The target is a bacterial nucleotidyltransferase domain-containing protein.

Target sequence: MNIINELVKIAKLDKEILALILFGSITRQENLNDSDVDICIILKSREYSAKHLSYKKLKYLKEFNLDIQIFQQLPIYIKKRVMKEGKILFCKDEDEMYKIAFKTMEEFTDFEHIYRDYLKEVAHAG

Starting nanobody (VHH), numbered sequentially along the chain: EVQLVESGGGVVQPGGSLRLSCVASRISFSLLLMAWYRQTPGNQRDWLATILLSGRTNYADSVKGRFTVSRDNAKNTVYLQMNSLRPEDTALYYCRDELLGYWGQGTLVTVSS

The two are predicted to dock like this:
């Protein structure tokens, strides 16, 4: 049995998991901070502590010899790239997935706007 | 980089049919929410239909019942089946990745007798 298929089976049973995304190993076109990320787990929309997210990640890392990341822990620019370049292995609720994806794009746009304004201020102050 | 390529446009008589295709070159995530639009000269692009990953669809009133959007996720392709075509359907047709905001190049449909 393919290790990805086994992960999919287990992840579908995890009530907190919304979706599983194949990432990094497909695209290798850009060097990310974690350029060897193979799997991105997207959790259902709710508040999670950093500790909870880390425990969730470790649960899957202990069981699977794959590079596994939790979407909610990722920097915004990596989240955007997961959405741009990732392949959806499964998704339990497409309406919720769309809301998370749209919020991520909105957050990325706000980050990019703020960063560009900062660069303009630094350039003009100098 | 996500690329969207439309094809299937052409010249057809009123009452005829065409099927348009939109192929995403690399990335299946870009197909989460796809849409078809059309544009006539001097006008803004008009939304026609939306399709979600599951195949769930929504249509503009102007094309409901005549146009059908569908998808083949294995081929990274979205289709627009256009039936009972009218001269006013003459336009440049675009697909769009609604999440990422990417547009295809467009494919021309001409309906004339």
């Amino acid at each position: 049995m393919n290790i990805i298929n086994e992960l999919v089976k287990i992840a579908k049973l995890d009530k907190e998991i919304l979706a599983l995304i194949l990432f990094g190993s497909i695209t290798r076109q850009e060097n990310l901070n974690d350029s060897d990320v193979d799997i991105c787990i997207i959790l259902k929309s709710r508040e999670y502590s950093a500790k909870h997210l880390s425990y969730k990640k470790l649960k899957y890392l202990k069981e699977f010899n794959l590079d596994i990341q939790i979407f909610q822990q990722l920097p915004i620019y990596i989240k955007k790239r997961v959405m741009k370049e990732g392949k959806i292995l499964f998704c339990k609720d497409e309406d919720e997935m769309y809301k998370i994806a749209f919020k991520t794009m909105e957050e990325f746009t706000d980050f990019e706007h703020i960063y560009r304004d900062y660069l303009k201020e630094v350039a003009h102050a100098g | 980089e996500v690329q969207l390529v439309e094809s299937g446009g052409g010249v057809v008589q009123p009452g005829g049919s065409l099927r348009l295709s939109c192929v995403a070159s690399r990335i299946s995530f870009s197909l989460l929410l796809m849409a078809w639009y059309r544009q006539t000269p001097g006008n803004q692009r008009d939304w026609l239909a939306t399709i979600l990953l599951s195949g769930r669809t929504n249509y503009a009133d102007s094309v409901k019942g005549r146009f059908t959007v569908s998808r083949d996720n294995a081929k990274n392709t979205v289709y627009l089946q256009m039936n009972s075509l009218r001269p006013e359907d003459t336009a440049l047709y675009y697909c769009r990745d609604e999440l990422l905001g990417y547009w295809g190049q467009g494919t021309l449909v001409t309906v004339s007798s």

All structures and outcomes below come from computation, so they are plausible predictions that no experiment has checked.

What happens when F29E puts a charged glutamate in place of an aromatic ring in the binder's CDR1? The starting design is the first template, and because it has no reliable placement on the target, F29 has no known partners.

Result: The candidate ranks lower. It has no reliable placement either, so contacts cannot explain the difference.

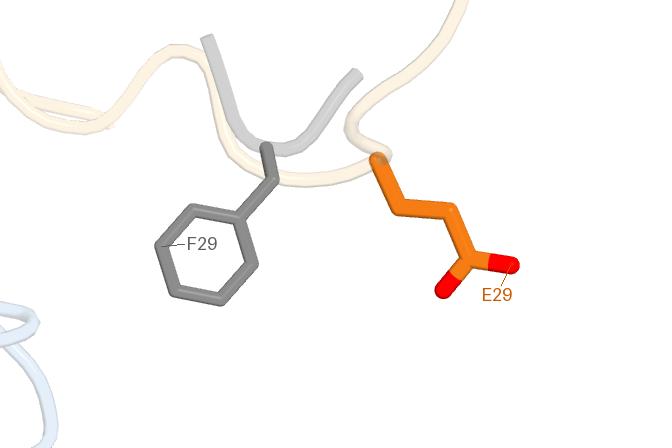
F29E with the designs superimposed and no target residue near enough to draw; close-ups show the old side chain in gray, the new one in orange and target residues in blue. Each close-up shows one of several predicted models, with close polar atoms joined by dashes; only those that persist from model to model count as bonds in the text.

How does R56Y, which trades a positive charge in CDR2 for an aromatic ring, compare? No contacts can be assigned to the template's R56.

Result: This is a poorer predicted binder. Its position on the target remains uncertain, leaving no structural reason to offer.

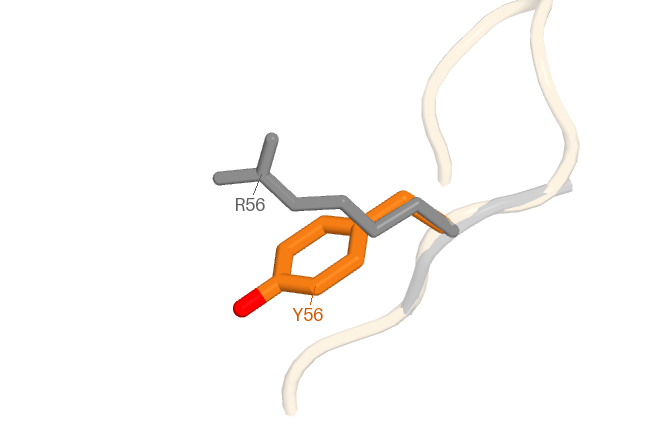
R56Y with the designs superimposed and no target residue within drawing distance.

What about S28T/L100F, adding a methyl group in CDR1 and an aromatic ring in CDR3? Neither original residue has an established partner.

Result: The candidate ranks about level with the template and still lacks a convincing pose. The starting design stays, though a tie can conceal substitutions with opposing effects.

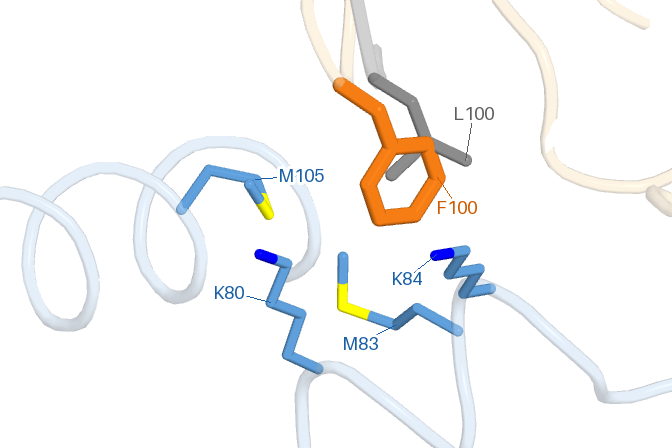
The L100F substitution beside target K80, M83, K84 and M105.

What does L100F do alone? It again replaces a CDR3 leucine with no assigned contacts, this time with S28 left in place.

Result: Predicted affinity rises sharply, and L100F enters the template. The binder now has a well-defined pose, with F100 lying against the target's helical residues K80, M83, K84 and M105. Methionines and the hydrocarbon stems of lysines make a good bed for a flat ring, which probably anchors the loop. The comparison also suggests that S28T canceled this benefit in the previous candidate.

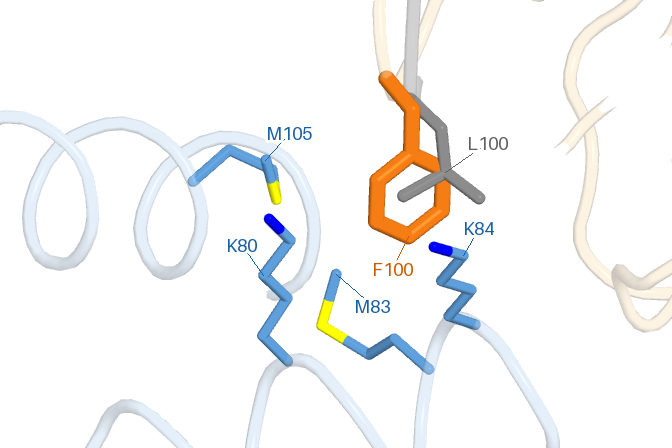
L100F among target K80, M83, K84 and M105.

How does the binder respond to L33P at the end of CDR1? The template's L33 rests against target Y98 and F102.

Result: The candidate scores above the template, and L33P is carried forward. P33 touches the same aromatic residues, while binder L32 loses its backbone hydrogen bond to target Y98. The contacts do not explain the gain, although proline may help by restricting the loop to a suitable shape.

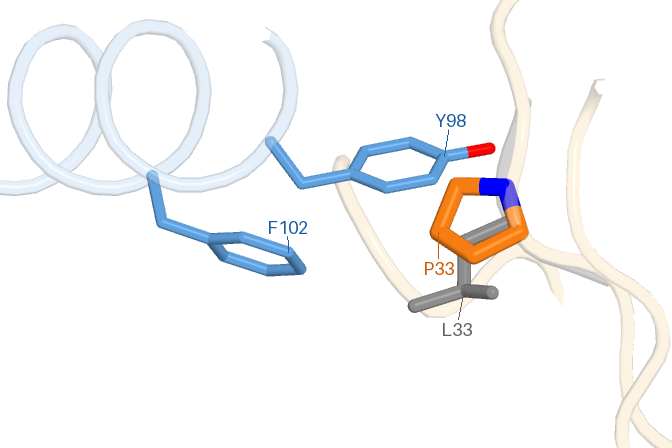
L33P next to target Y98 and F102.

Next is L52S in CDR2: what follows from making this side chain small and polar? L52 sits against target E94 and Y98.

Result: The candidate ranks far lower and no longer docks convincingly. Serine is probably too short and polar to cover the tyrosine ring and the glutamate's stem as leucine does.

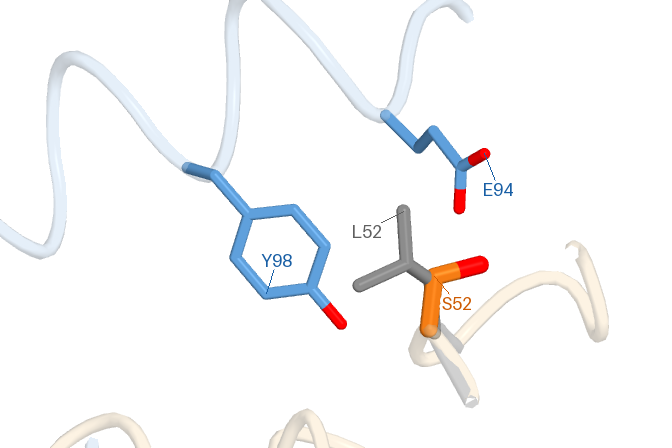
L52S near target E94 and Y98, with the designs superimposed.

What is the effect of L99R, which brings a long, positive side chain into CDR3? The binder's L99 contacts A101, F102 and M105 on a target helix.

Result: Predicted affinity falls steeply, and the pose becomes uncertain. This patch is nonpolar, so burying arginine would likely strip water from its charge without supplying a partner.

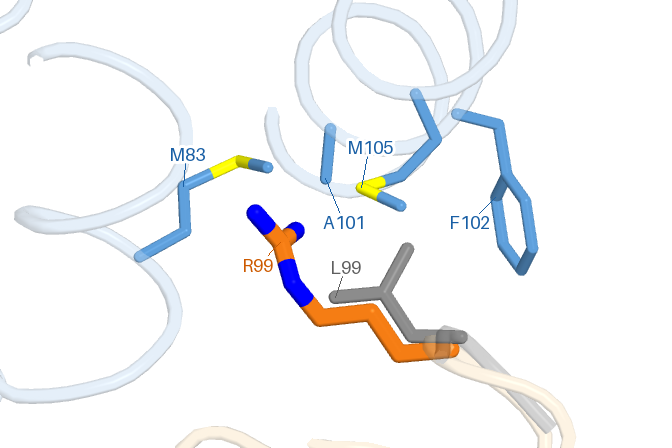
L99R by target M83, A101, F102 and M105, with the designs superimposed.

How does L53S fare in CDR2? The binder's L53 leans on target E94 and Y98, and its backbone forms a hydrogen bond with Y98.

Result: It scores far below the template, with no dependable pose. Serine could in principle make the same backbone bond, so the loss more likely reflects leucine's missing nonpolar bulk.

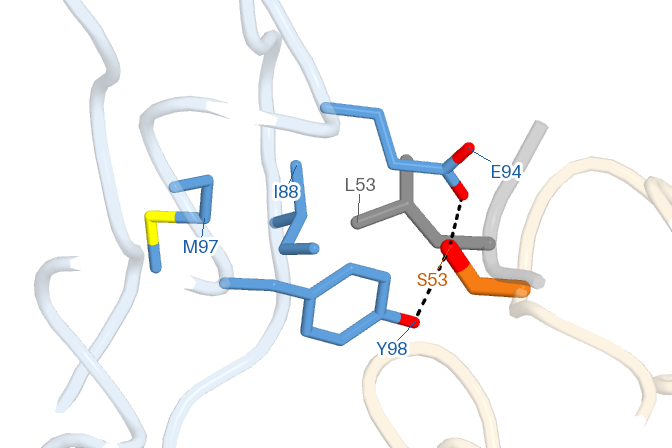
L53S with target I88, E94, M97 and Y98.

What comes of S28L, a larger and greasier residue in CDR1? S28 makes a backbone-to-backbone hydrogen bond with target K84, touches E85, and hydrogen bonds to the backbone of the loop residue G86.

Result: This is a much poorer predicted binder, and its placement is unresolved. Leucine has no hydroxyl for the bond to G86 and may crowd the target's backbone. Threonine keeps a hydroxyl yet also appeared unfavorable, which suggests that small size matters here too.

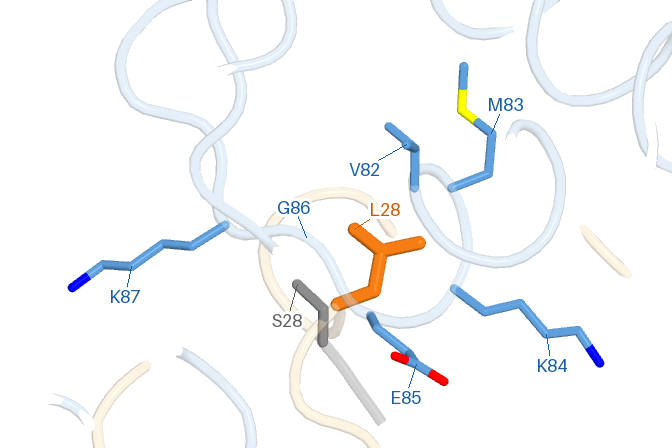
S28L alongside target M83, K84, E85 and G86.

How does L31T/S54R change matters? In CDR1, L31 nestles against target M83 and M97 and bonds to Y98 through its backbone. In CDR2, S54 hydrogen bonds to target E94 through both backbone and side chain.

Result: The candidate ranks much lower and adopts a different pose. T31 retains the backbone bond to Y98 but leaves the methionines, while R54 forms a salt bridge with target D95 in place of the bonds to E94. The new charge pair apparently cannot make up for what is lost, though neither substitution can be blamed separately.

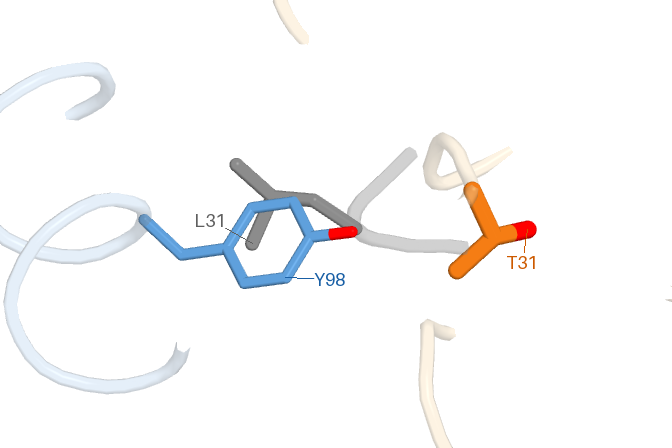
The L31T substitution near target Y98, with the designs superimposed.

What if CDR2 receives L52A/R56N, shortening one residue and neutralizing another? L52 lies on target E94 and Y98, and R56 forms salt bridges with target E94 and D95.

Result: Predicted affinity drops heavily, and no clear pose emerges. Alanine offers little packing surface, echoing L52S, and asparagine cannot balance the acidic pair. Either loss, or both, could be responsible.

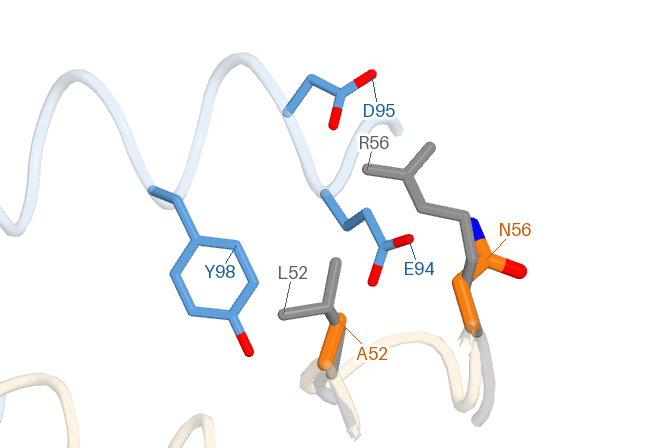
L52A/R56N facing target E94, D95 and Y98, with the designs superimposed.

Where does L53E stand, with a longer side chain than serine and a negative charge? The leucine it replaces contacts target E94 and Y98, with a backbone hydrogen bond to the latter.

Result: It ranks far below the template and has no settled position. A carboxylate beside target E94 is probably repelled. Taken with L53S, this points to a need for a nonpolar side chain at binder position 53.

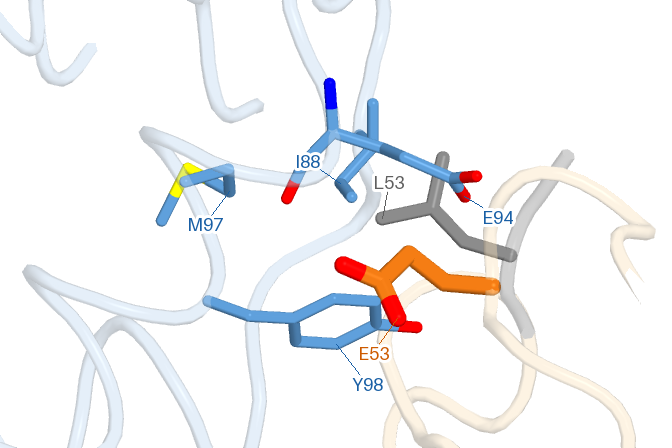
L53E close to target I88, E94, M97 and Y98, with the designs superimposed.

What does Y102W do at the end of the binder's CDR3? The template's tyrosine hydrogen bonds to target K84.

Result: The candidate is a far poorer predicted binder, and W102 makes no consistent contact with the target. Tryptophan lacks the hydroxyl that can accept a bond from lysine. That may be only part of the reason for so large a drop, since the wider ring could also disturb the loop.

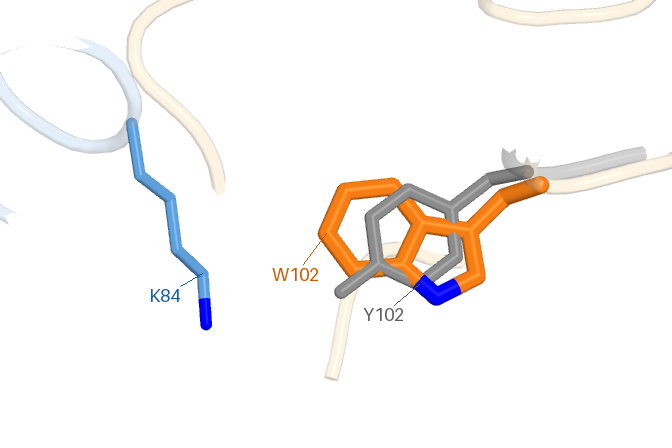
Y102W and target K84.

How does L99K compare, with a slimmer positive side chain than arginine? The binder's L99 covers target A101, F102 and M105.

Result: Again predicted affinity falls a long way, and the docking is uncertain. Lysine and arginine behave alike, supporting the inference that this nonpolar patch tolerates charge badly.

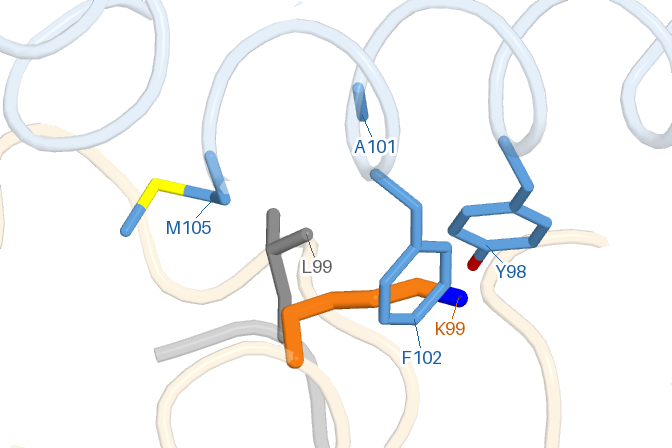
L99K against target Y98, A101, F102 and M105, with the designs superimposed.

What happens with L31W/L99I, which enlarges a CDR1 residue and moves a branch point in CDR3? L31 touches target M83 and M97 and has a backbone bond to Y98, while L99 touches target A101, F102 and M105.

Result: The candidate ranks higher, and both substitutions join the template. W31 keeps the backbone bond, spreads across target M83, I88, M97, Y98 and A101, and adds a hydrogen bond to the backbone of M83. I99 stays on A101 and F102 but lets go of M105.

Nearby, binder L53 stops packing against target Y98, reaches C91 and gains a backbone bond to E94. Binder Y102 now also rests on target K84, and binder S28 loses touch with E85. Tryptophan's broad ring and hydrogen-bonding NH offer a plausible explanation for the gain, but neither substitution is tested alone, so the credit belongs to the pair.

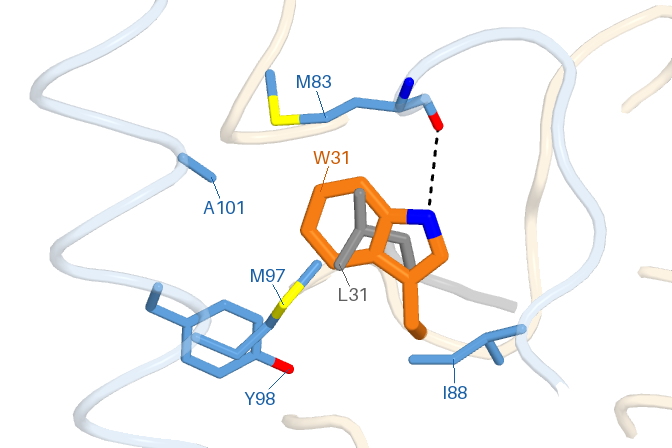
The L31W substitution among target M83, I88, M97, Y98 and A101.

What follows from P33H, which exchanges proline for a polar aromatic ring in CDR1? In the current template, P33 sits against target Y98.

Result: The candidate scores well below the template, a large drop, and loses its defined pose. Both leucine and proline are compatible with docking here, so histidine's polarity or shape is a likelier cause than the loss of rigidity alone.

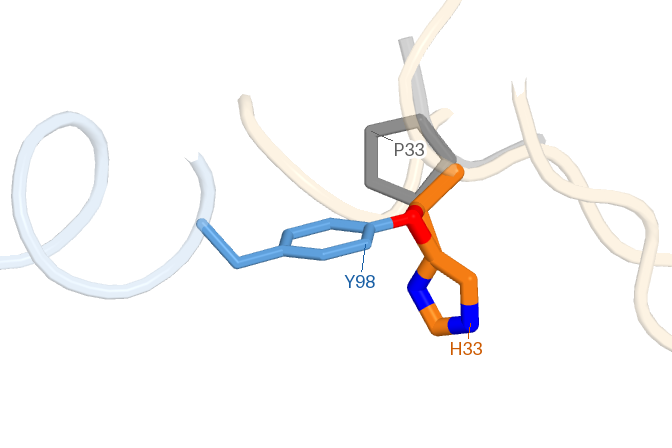
P33H beside target Y98.

How does I99Y fare, placing a large, uncharged ring in CDR3? The binder's I99 lies against target A101 and F102.

Result: It ranks much lower, so I99 stays. Y99 touches target A101 and M105 and hydrogen bonds to the backbone of A101, but gives up F102. Binder S28 and L53 regain packing with target E85 and Y98 respectively, while binder Y102 stops packing against K84. These exchanges do not clearly account for the size of the fall, though tyrosine may be too bulky and polar for a site that suits leucine and isoleucine.

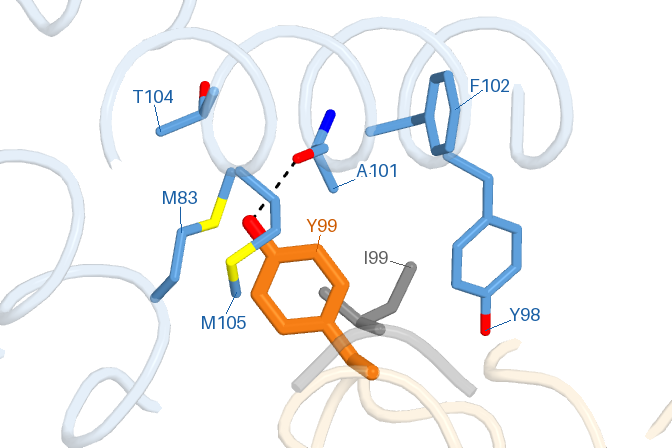
I99Y with target M83, Y98, A101, F102 and M105.

The best design overall carries L31W/L33P/L99I/L100F. It ranks far above the starting nanobody and has a confidently predicted interface.

Final sequence: EVQLVESGGGVVQPGGSLRLSCVASRISFSWLPMAWYRQTPGNQRDWLATILLSGRTNYADSVKGRFTVSRDNAKNTVYLQMNSLRPEDTALYYCRDEIFGYWGQGTLVTVSS

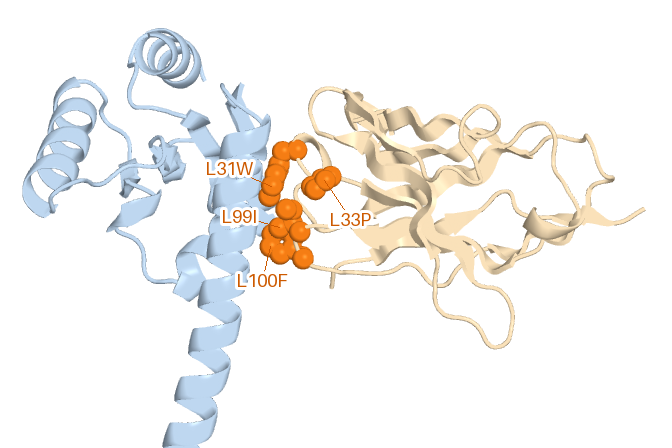
The whole final complex, with the target in pale blue, the binder in pale orange and side chains that differ from the start as orange spheres.

Against this target, the predictions favor nonpolar coverage of a mostly helical surface, bordered by well-matched polar contacts. The clearest gain comes from phenylalanine at binder position 100, lying across target K80, M83, K84 and M105. Tryptophan at 31, introduced together with isoleucine at 99, fills the space between target M83, I88, M97, Y98 and A101. Position 99 does best with an aliphatic side chain facing target A101 and F102. Proline at 33 and leucine at 52 cover target Y98, and leucine at 53 packs by C91 and E94.

Around that core, the modelled interface favors a small serine at binder position 28 against the target backbone at K84 and G86, and tyrosine at binder position 102 for target K84. It also retains binder S54 and R56 at the target's acidic E94 and D95 patch, although the evidence for each is less direct.

The predictions argue against charge or tyrosine at binder position 99, small or polar replacements at 52 and 53, and extra bulk at 28. They also disfavor histidine at 33 and tryptophan at 102, and they show that a new hydrogen bond or salt bridge can accompany a much lower rank when nonpolar packing is given up.